The target is the B5 domain of the phenylalanine--tRNA ligase beta subunit from Nitrobacter winogradskyi.

Target sequence: PEDRVIDFPLSEIKRLAAIDVPLVEVRRILGHLGFMVAGSGPVVKVAIPTWRTDVQGKADLVEEIVRIVGVDKVPM

Starting minibinder sequence: MTEEERRALEAEYANLGDMIIDNAKMIAKIARILERTGGNSDQVTMADLEKLIRTNAATIARYEEVRALLN

The two are predicted to dock like this:
Amino acid sequence: PEDRVIDFPLSEIKRLAAIDVPLVEVRRILGHLGFMVAGSGPVVKVAIPTWRTDVQGKADLVEEIVRIVGVDKVPM
Amino acid sequence: MTEEERRALEAEYANLGDMIIDNAKMIAKIARILERTGGNSDQVTMADLEKLIRTNAATIARYEEVRALLN
């Protein structure tokens, strides 16, 4: 089986989690987790790895992003 | 150009380079899906492919512009 590709409106992060995450950070976070993100917004394409059967839609992607943003709050 | 302005352009340049690579990989992935499904995919369309190609062309153009600004 091949990766699933879905549309991910970047506005879903603000809508569901009330935070602003710029595209460069979305790409960094999701890339680290094995997703591929392409496009420049406002809606990007996300390829979901075949081993992430628990990720089925936009809300799941927001959850992944929020989890990492919480970990990454250490200031430089 | 200020040091701050140069640093921002360098960050943009690196980001654009990464975007170009990711866009190209996704273009190939979408093209393969469309080939395998004969254009009958519920995930992606030919319009999606064409748009991403145009997006990457614009990304490449900006990449070249930033390179020129940095010399």

All structures and binding effects described here are computed predictions, and none has been measured.

## Candidate 1: V44D

V44D, in the binder's loop, is predicted to weaken binding greatly relative to the starting design, which serves as the baseline. Valine rests against target V5, whereas the aspartate variant cannot be placed reliably on the target. A likely reason is the cost of stripping water from a carboxylate beside a nonpolar side chain.

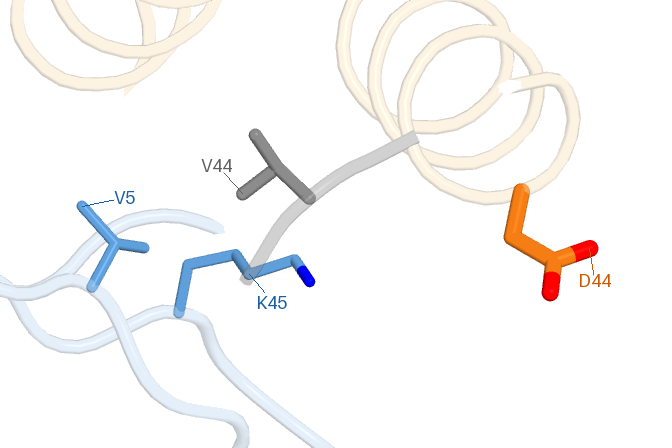
V44D overlaid on the baseline pose near target V5 and K45, with the old side chain gray, the new one orange and target residues blue. The close-ups each come from a single predicted structure, whose polar contacts are dashed; only those that persist from model to model count as bonds in the text.

## Candidate 2: Q43E

At the neighboring loop position, Q43E ranks far worse than the baseline. Glutamine forms a hydrogen bond with the backbone of target V5; with glutamate, the binding geometry becomes uncertain. The two are nearly identical in shape, which suggests that the neutral amide, able to donate as well as accept hydrogen bonds, matters here.

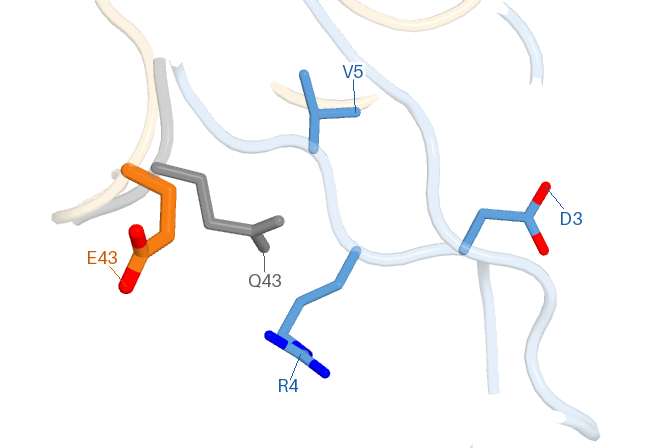
Q43E superimposed on the baseline pose, with target D3, R4 and V5.

## Candidate 3: I30R

The predicted effect of I30R, in the binder's first helix, is strongly negative. Isoleucine only grazes target K45, yet arginine leaves the complex without a dependable model. So slight a contact does not explain the loss, although isoleucine may help support the surrounding structure.

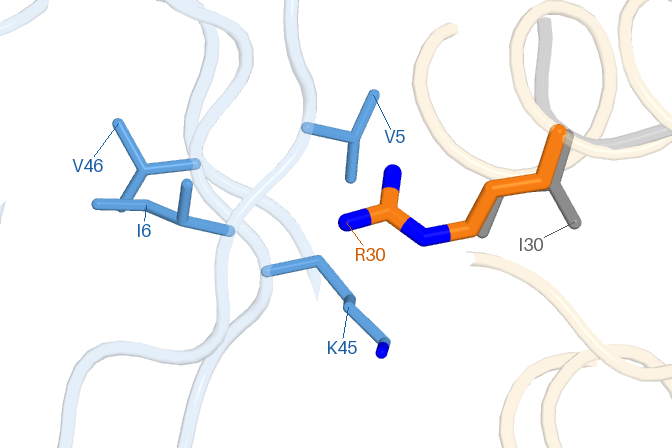
I30R placed on the baseline pose beside target V5, I6, K45 and V46.

## Candidate 4: Q43V

Predicted binding is reduced by the loop replacement Q43V. A valine side chain cannot reproduce the hydrogen bond to the target V5 backbone and makes only marginal contact with target V5 and K45. The salt bridge from binder R36 to target E2 also disappears, and both losses may contribute.

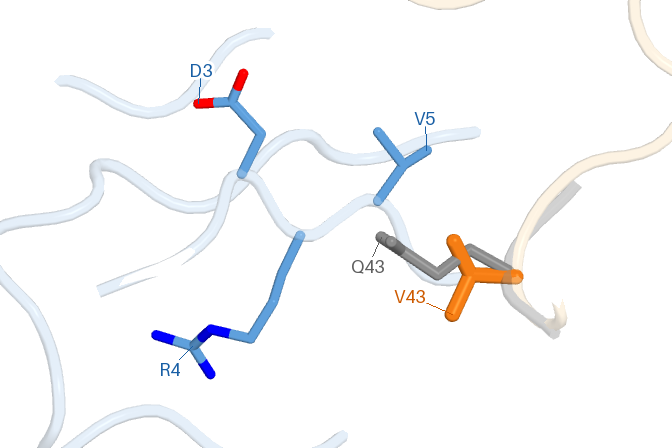
Q43V beside target D3, R4 and V5.

## Candidate 5: Q43K

With Q43K, the modelled interaction gets much weaker. The baseline's hydrogen bond to target V5 gives way to a complex with no well-defined arrangement. Since both charges fare badly at this loop position, a specific hydrogen-bond geometry seems more important than general electrostatic attraction.

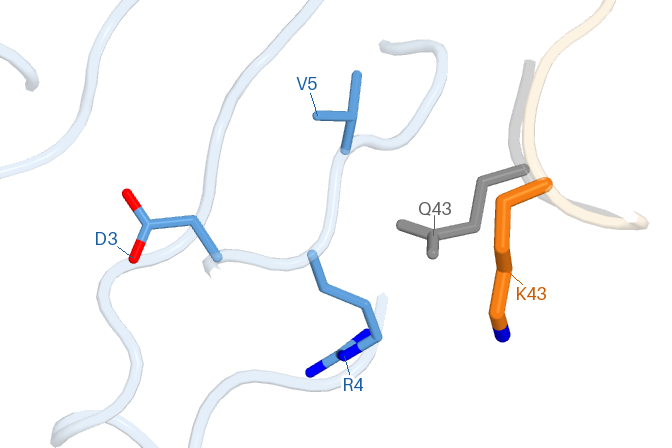
Q43K overlaid on the baseline pose near target D3, R4 and V5.

## Candidate 6: N23L

N23L, in the first helix, ranks worse than the baseline. Asparagine hydrogen-bonds to the backbone of target G39, in a loop; leucine cannot, and merely brushes target L33 as the binder shifts. Binder D18 and M19 lose their contacts with target R27, and binder L52 leaves target A38. The hydrogen bond probably helps hold the helix in register.

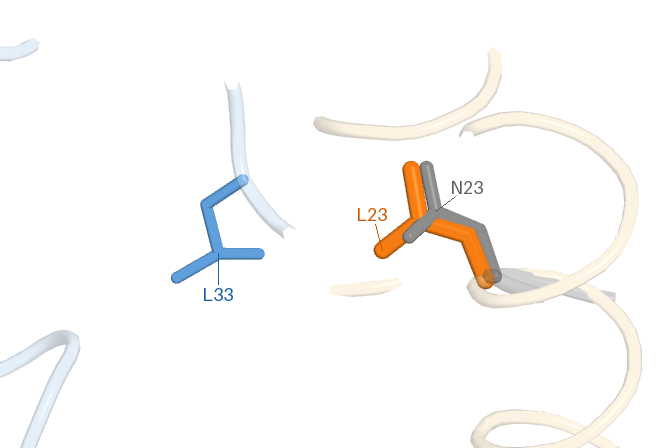
N23L near target L33, with the old binder superimposed on the new pose.

## Candidate 7: I30Q

I30Q sharply reduces predicted binding. In place of isoleucine's faint contact with target K45, there is no trustworthy placement of the binder. Neutral glutamine thus behaves like charged arginine, suggesting that this first-helix position needs nonpolar character or isoleucine's shape.

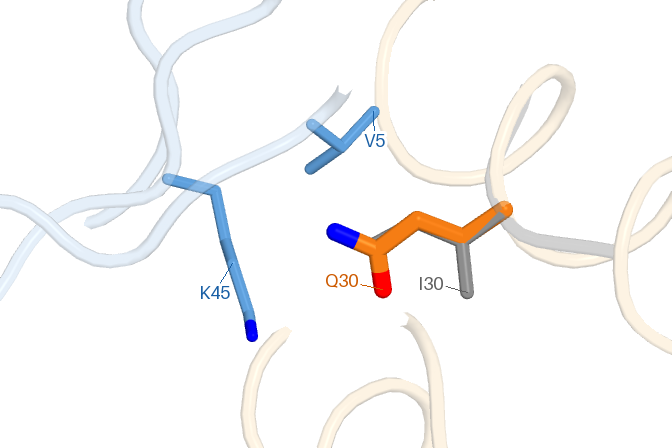
I30Q set on the baseline pose, with target V5 and K45.

## Candidate 8: V44Y

The loop replacement V44Y has a large negative predicted effect. Valine fits against target V5, but tyrosine yields no convincing bound structure. Together with the aspartate result, this points to a site suited to a side chain that is both compact and nonpolar.

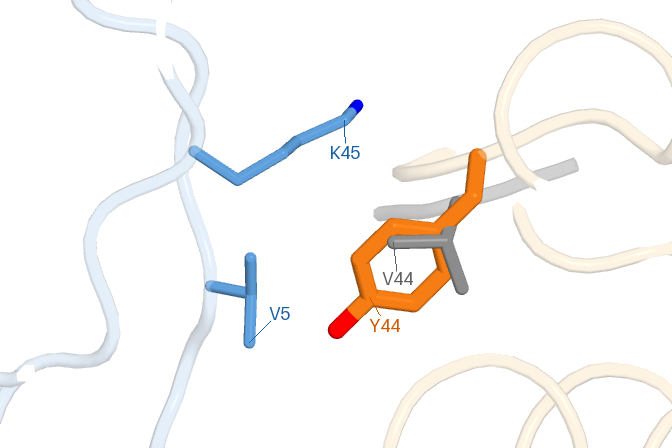
V44Y with target V5 and K45.

## Candidate 9: K25W

Predicted binding is essentially unchanged by K25W, and the baseline keeps its lysine. Both side chains lie against target M36 from the first helix. The hydrocarbon portion of lysine apparently supplies enough surface for this contact, leaving little for an indole ring to add.

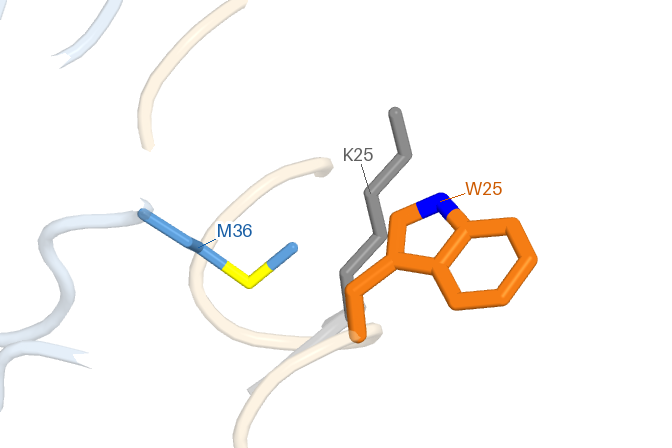
K25W next to target M36.

## Candidate 10: K29N

K29N, one helical turn along, is predicted to weaken binding. Lysine forms a salt bridge with target D3 and lies across target V5, M36 and A47, while asparagine scarcely reaches D3, V5 and A47. A short polar side chain probably covers this patch poorly, though the replacement removes charge and nonpolar contact together and cannot separate their roles.

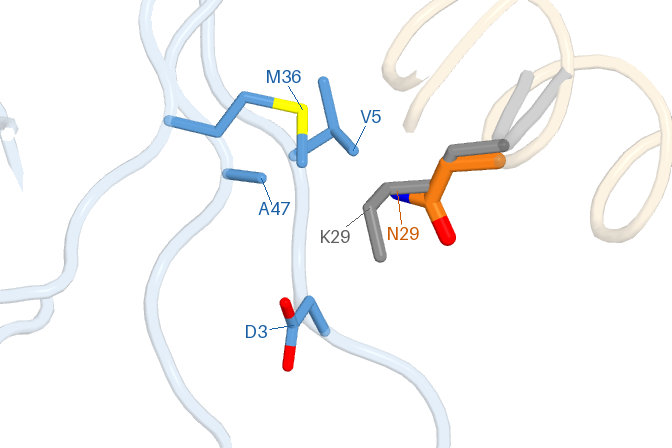
K29N among target D3, V5, M36 and A47.

## Candidate 11: M26L

The modelled interaction becomes far weaker with M26L, in the first helix. Methionine nestles among V5, M36, A38, K45, V46 and A47 on the target's strands, and the leucine variant has no reliable binding mode. Hydrophobicity alone appears insufficient: a flexible, unbranched chain may fit where a branched one cannot.

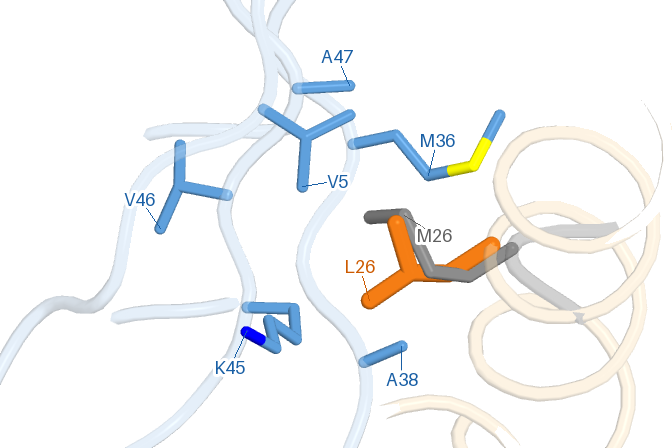
M26L overlaid on the baseline pose, with target V5, M36, A38, K45, V46 and A47.

## Candidate 12: L52W

In the binder's second helix, L52W ranks far worse. Leucine sits against target A38, whereas tryptophan leaves the binder's position in doubt. The large ring tolerated at binder position 25 may simply lack room here.

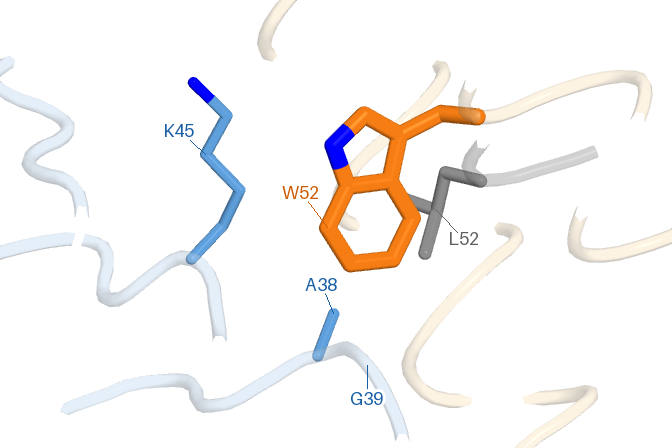
L52W near target A38, G39 and K45.

## Candidate 13: R32H

R32H, in the first helix, improves predicted binding and becomes part of the baseline. Arginine has no persistent partner on the target, while histidine forms a hydrogen bond with target E2. The shorter, less flexible side chain may present its donor more precisely to this acidic loop residue.

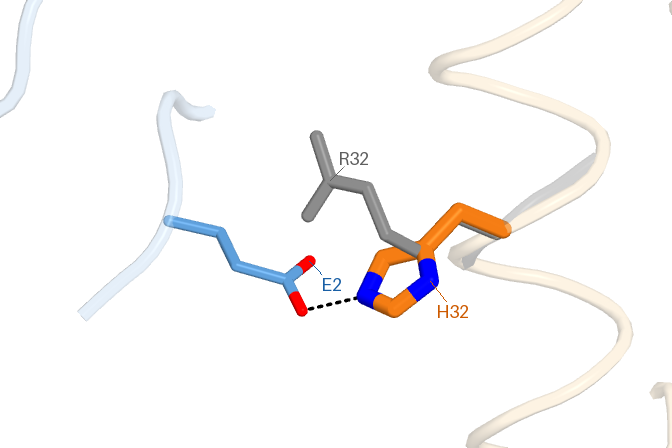
R32H beside target E2.

## Candidate 14: M26V

M26V ranks worse than the baseline that now carries H32. Valine retains contact with target M36 and A38 but gives up V5, K45, V46 and A47, consistent with a need for methionine's reach and shape. Binder N23, I30 and I33 gain contacts with target A38, V5 and D3, respectively. These apparently do not compensate, and binder H32 also loses its hydrogen bond to target E2, as binder T55 does its contact with target G39.

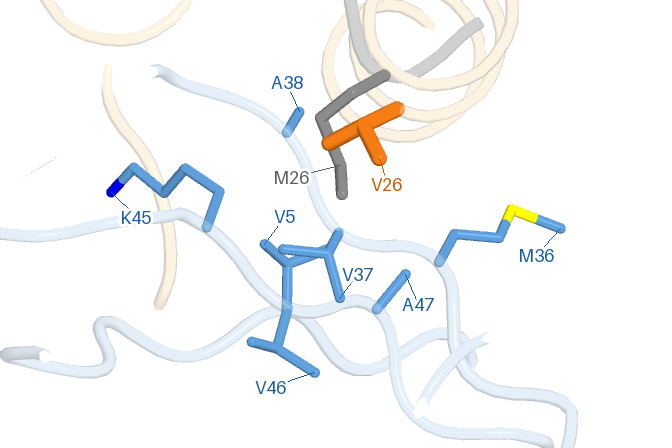
M26V among target V5, M36, V37, A38, K45, V46 and A47.

## Candidate 15: K51Q

The predicted effect of K51Q, in the second helix, is positive, and it joins R32H in the baseline. Neither lysine nor glutamine engages the target consistently, and the only contact change is that binder T55 leaves target G39. The contacts do not explain this gain.

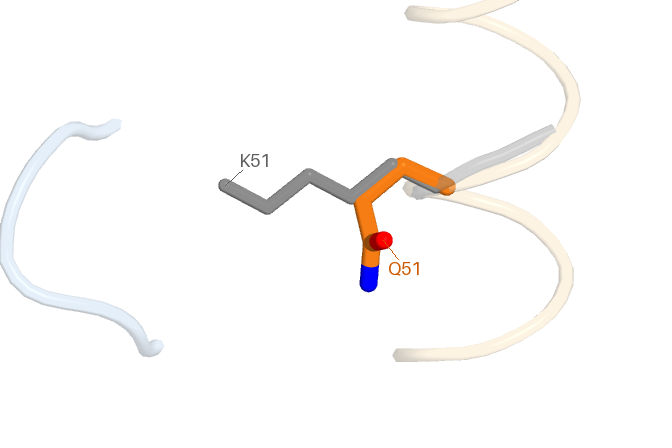
K51Q, with no target residue near enough to be drawn.

## Candidate 16: K29L

K29L is predicted to strengthen binding and is carried forward with R32H and K51Q. Leucine gives up lysine's salt bridge to target D3 and its contacts with target M36 and A47, but stays against V5 and reaches E2. Farther along the first helix, binder H32 and I33 also settle against target E2. Asparagine and leucine both remove the salt bridge, so their opposite outcomes suggest that close nonpolar contact matters more here than charge.

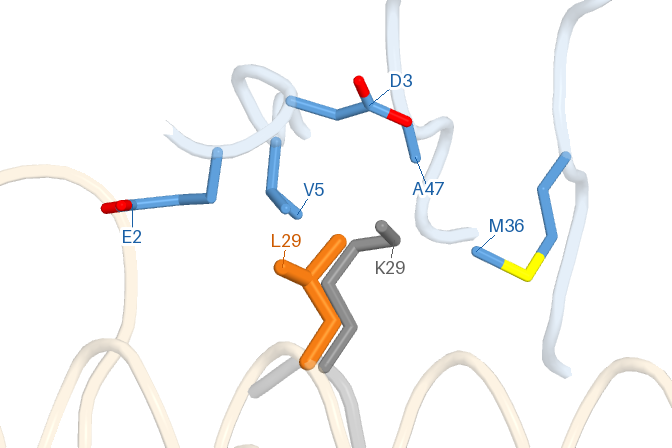
K29L with target E2, D3, V5, M36 and A47.

## Candidate 17: D22Q

D22Q, in the first helix, leaves predicted binding about the same and is not adopted. Aspartate's salt bridge with target R27 is lost, and glutamine only skims target M36, V37 and A38. Meanwhile, binder D18 exchanges its backbone hydrogen bond to target R27 for a salt bridge, which plausibly makes up the difference.

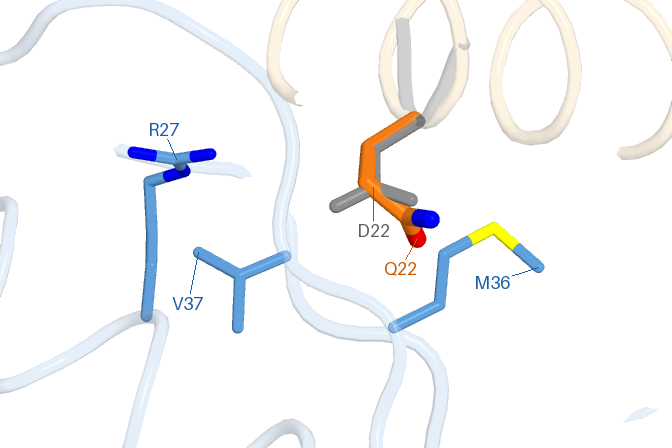
D22Q near target R27, M36 and V37.

## Candidate 18: V44E

V44E greatly reduces predicted binding. The loop trades valine's nonpolar contact with target V5 for a carboxylate close to target D7, where repulsion is likely. Binder L29, H32 and I33 also lose their close fit against target E2, suggesting that a mismatch in the loop spreads to the first helix.

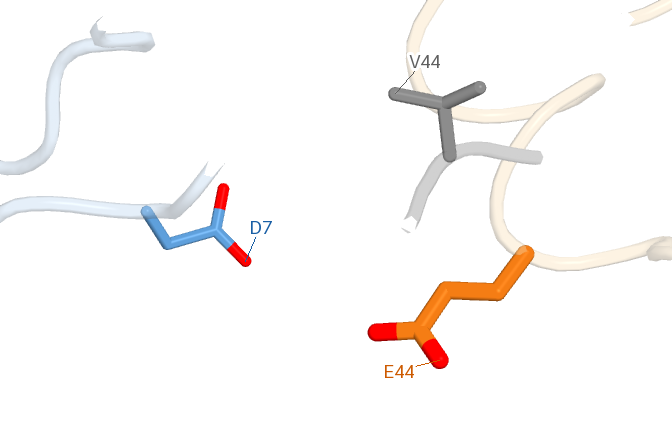
V44E near target D7, with the old binder overlaid on the new pose.

## Candidate 19: Q43H

With Q43H, the candidate ranks far worse than the baseline. Histidine makes only glancing contact with target V5 and K45 and does not preserve the hydrogen bond to the V5 backbone. Target E2 also loses its packing with binder H32 and I33 and its salt bridge with binder R36. As with the other replacements here, glutamine's particular reach and amide seem difficult to imitate.

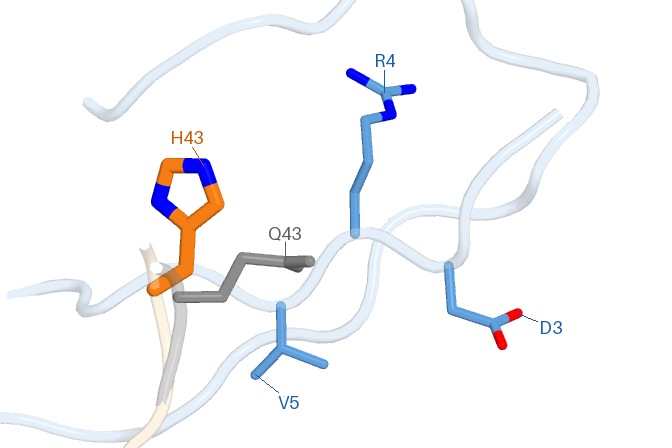
Q43H beside target D3, R4 and V5.

## The resulting design and the target's preferences

The best design overall combines R32H, K51Q and K29L. It ranks far better than the start, and its interface is predicted with confidence.

Final sequence: MTEEERRALEAEYANLGDMIIDNAKMIALIAHILERTGGNSDQVTMADLEQLIRTNAATIARYEEVRALLN

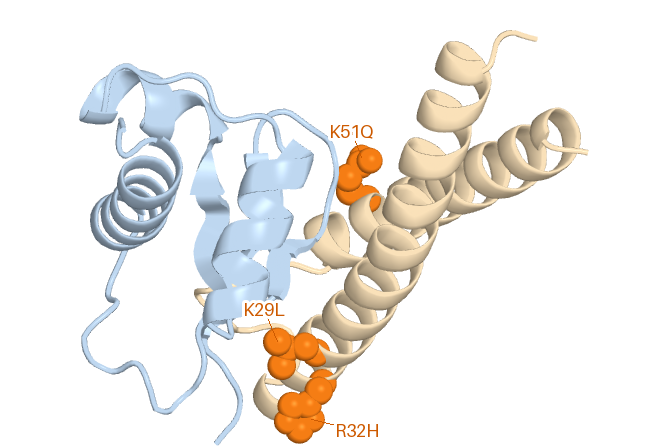
The final complex, with the target pale blue, the binder pale orange and the side chains introduced by K29L, R32H and K51Q as orange spheres.

The predictions favor a binder that covers the target's strand surface around V5, M36 and A38 with closely fitted nonpolar side chains. Binder M26 is central and is preferred to leucine or valine. Around it, the models favor leucine at 29, compact valine at 44 and leucine over tryptophan at 52. Position 30 favors isoleucine over the polar residues tried despite little direct contact, while position 25 accepts lysine or tryptophan.

The favored polar anchors are the amides of binder Q43 and N23, which hydrogen-bond to the target backbone at V5 and G39. Target E2 is best met by binder L29, H32 and I33, with a salt bridge from R36; in the final model, H32 lies against E2 without its earlier hydrogen bond. Binder D22 pairs with target R27, a role D18 appears able to assume, and binder D48, which is never varied, pairs with target K45. Glutamine is preferred to lysine at binder position 51 for reasons that remain unclear.

The predictions argue against charge or aromatic bulk at binder position 44, a short polar residue at 29, branching at 26, and removal of either amide that engages the target backbone. On this surface, modelled binding appears to depend more on shape and those hydrogen bonds than on keeping every salt bridge.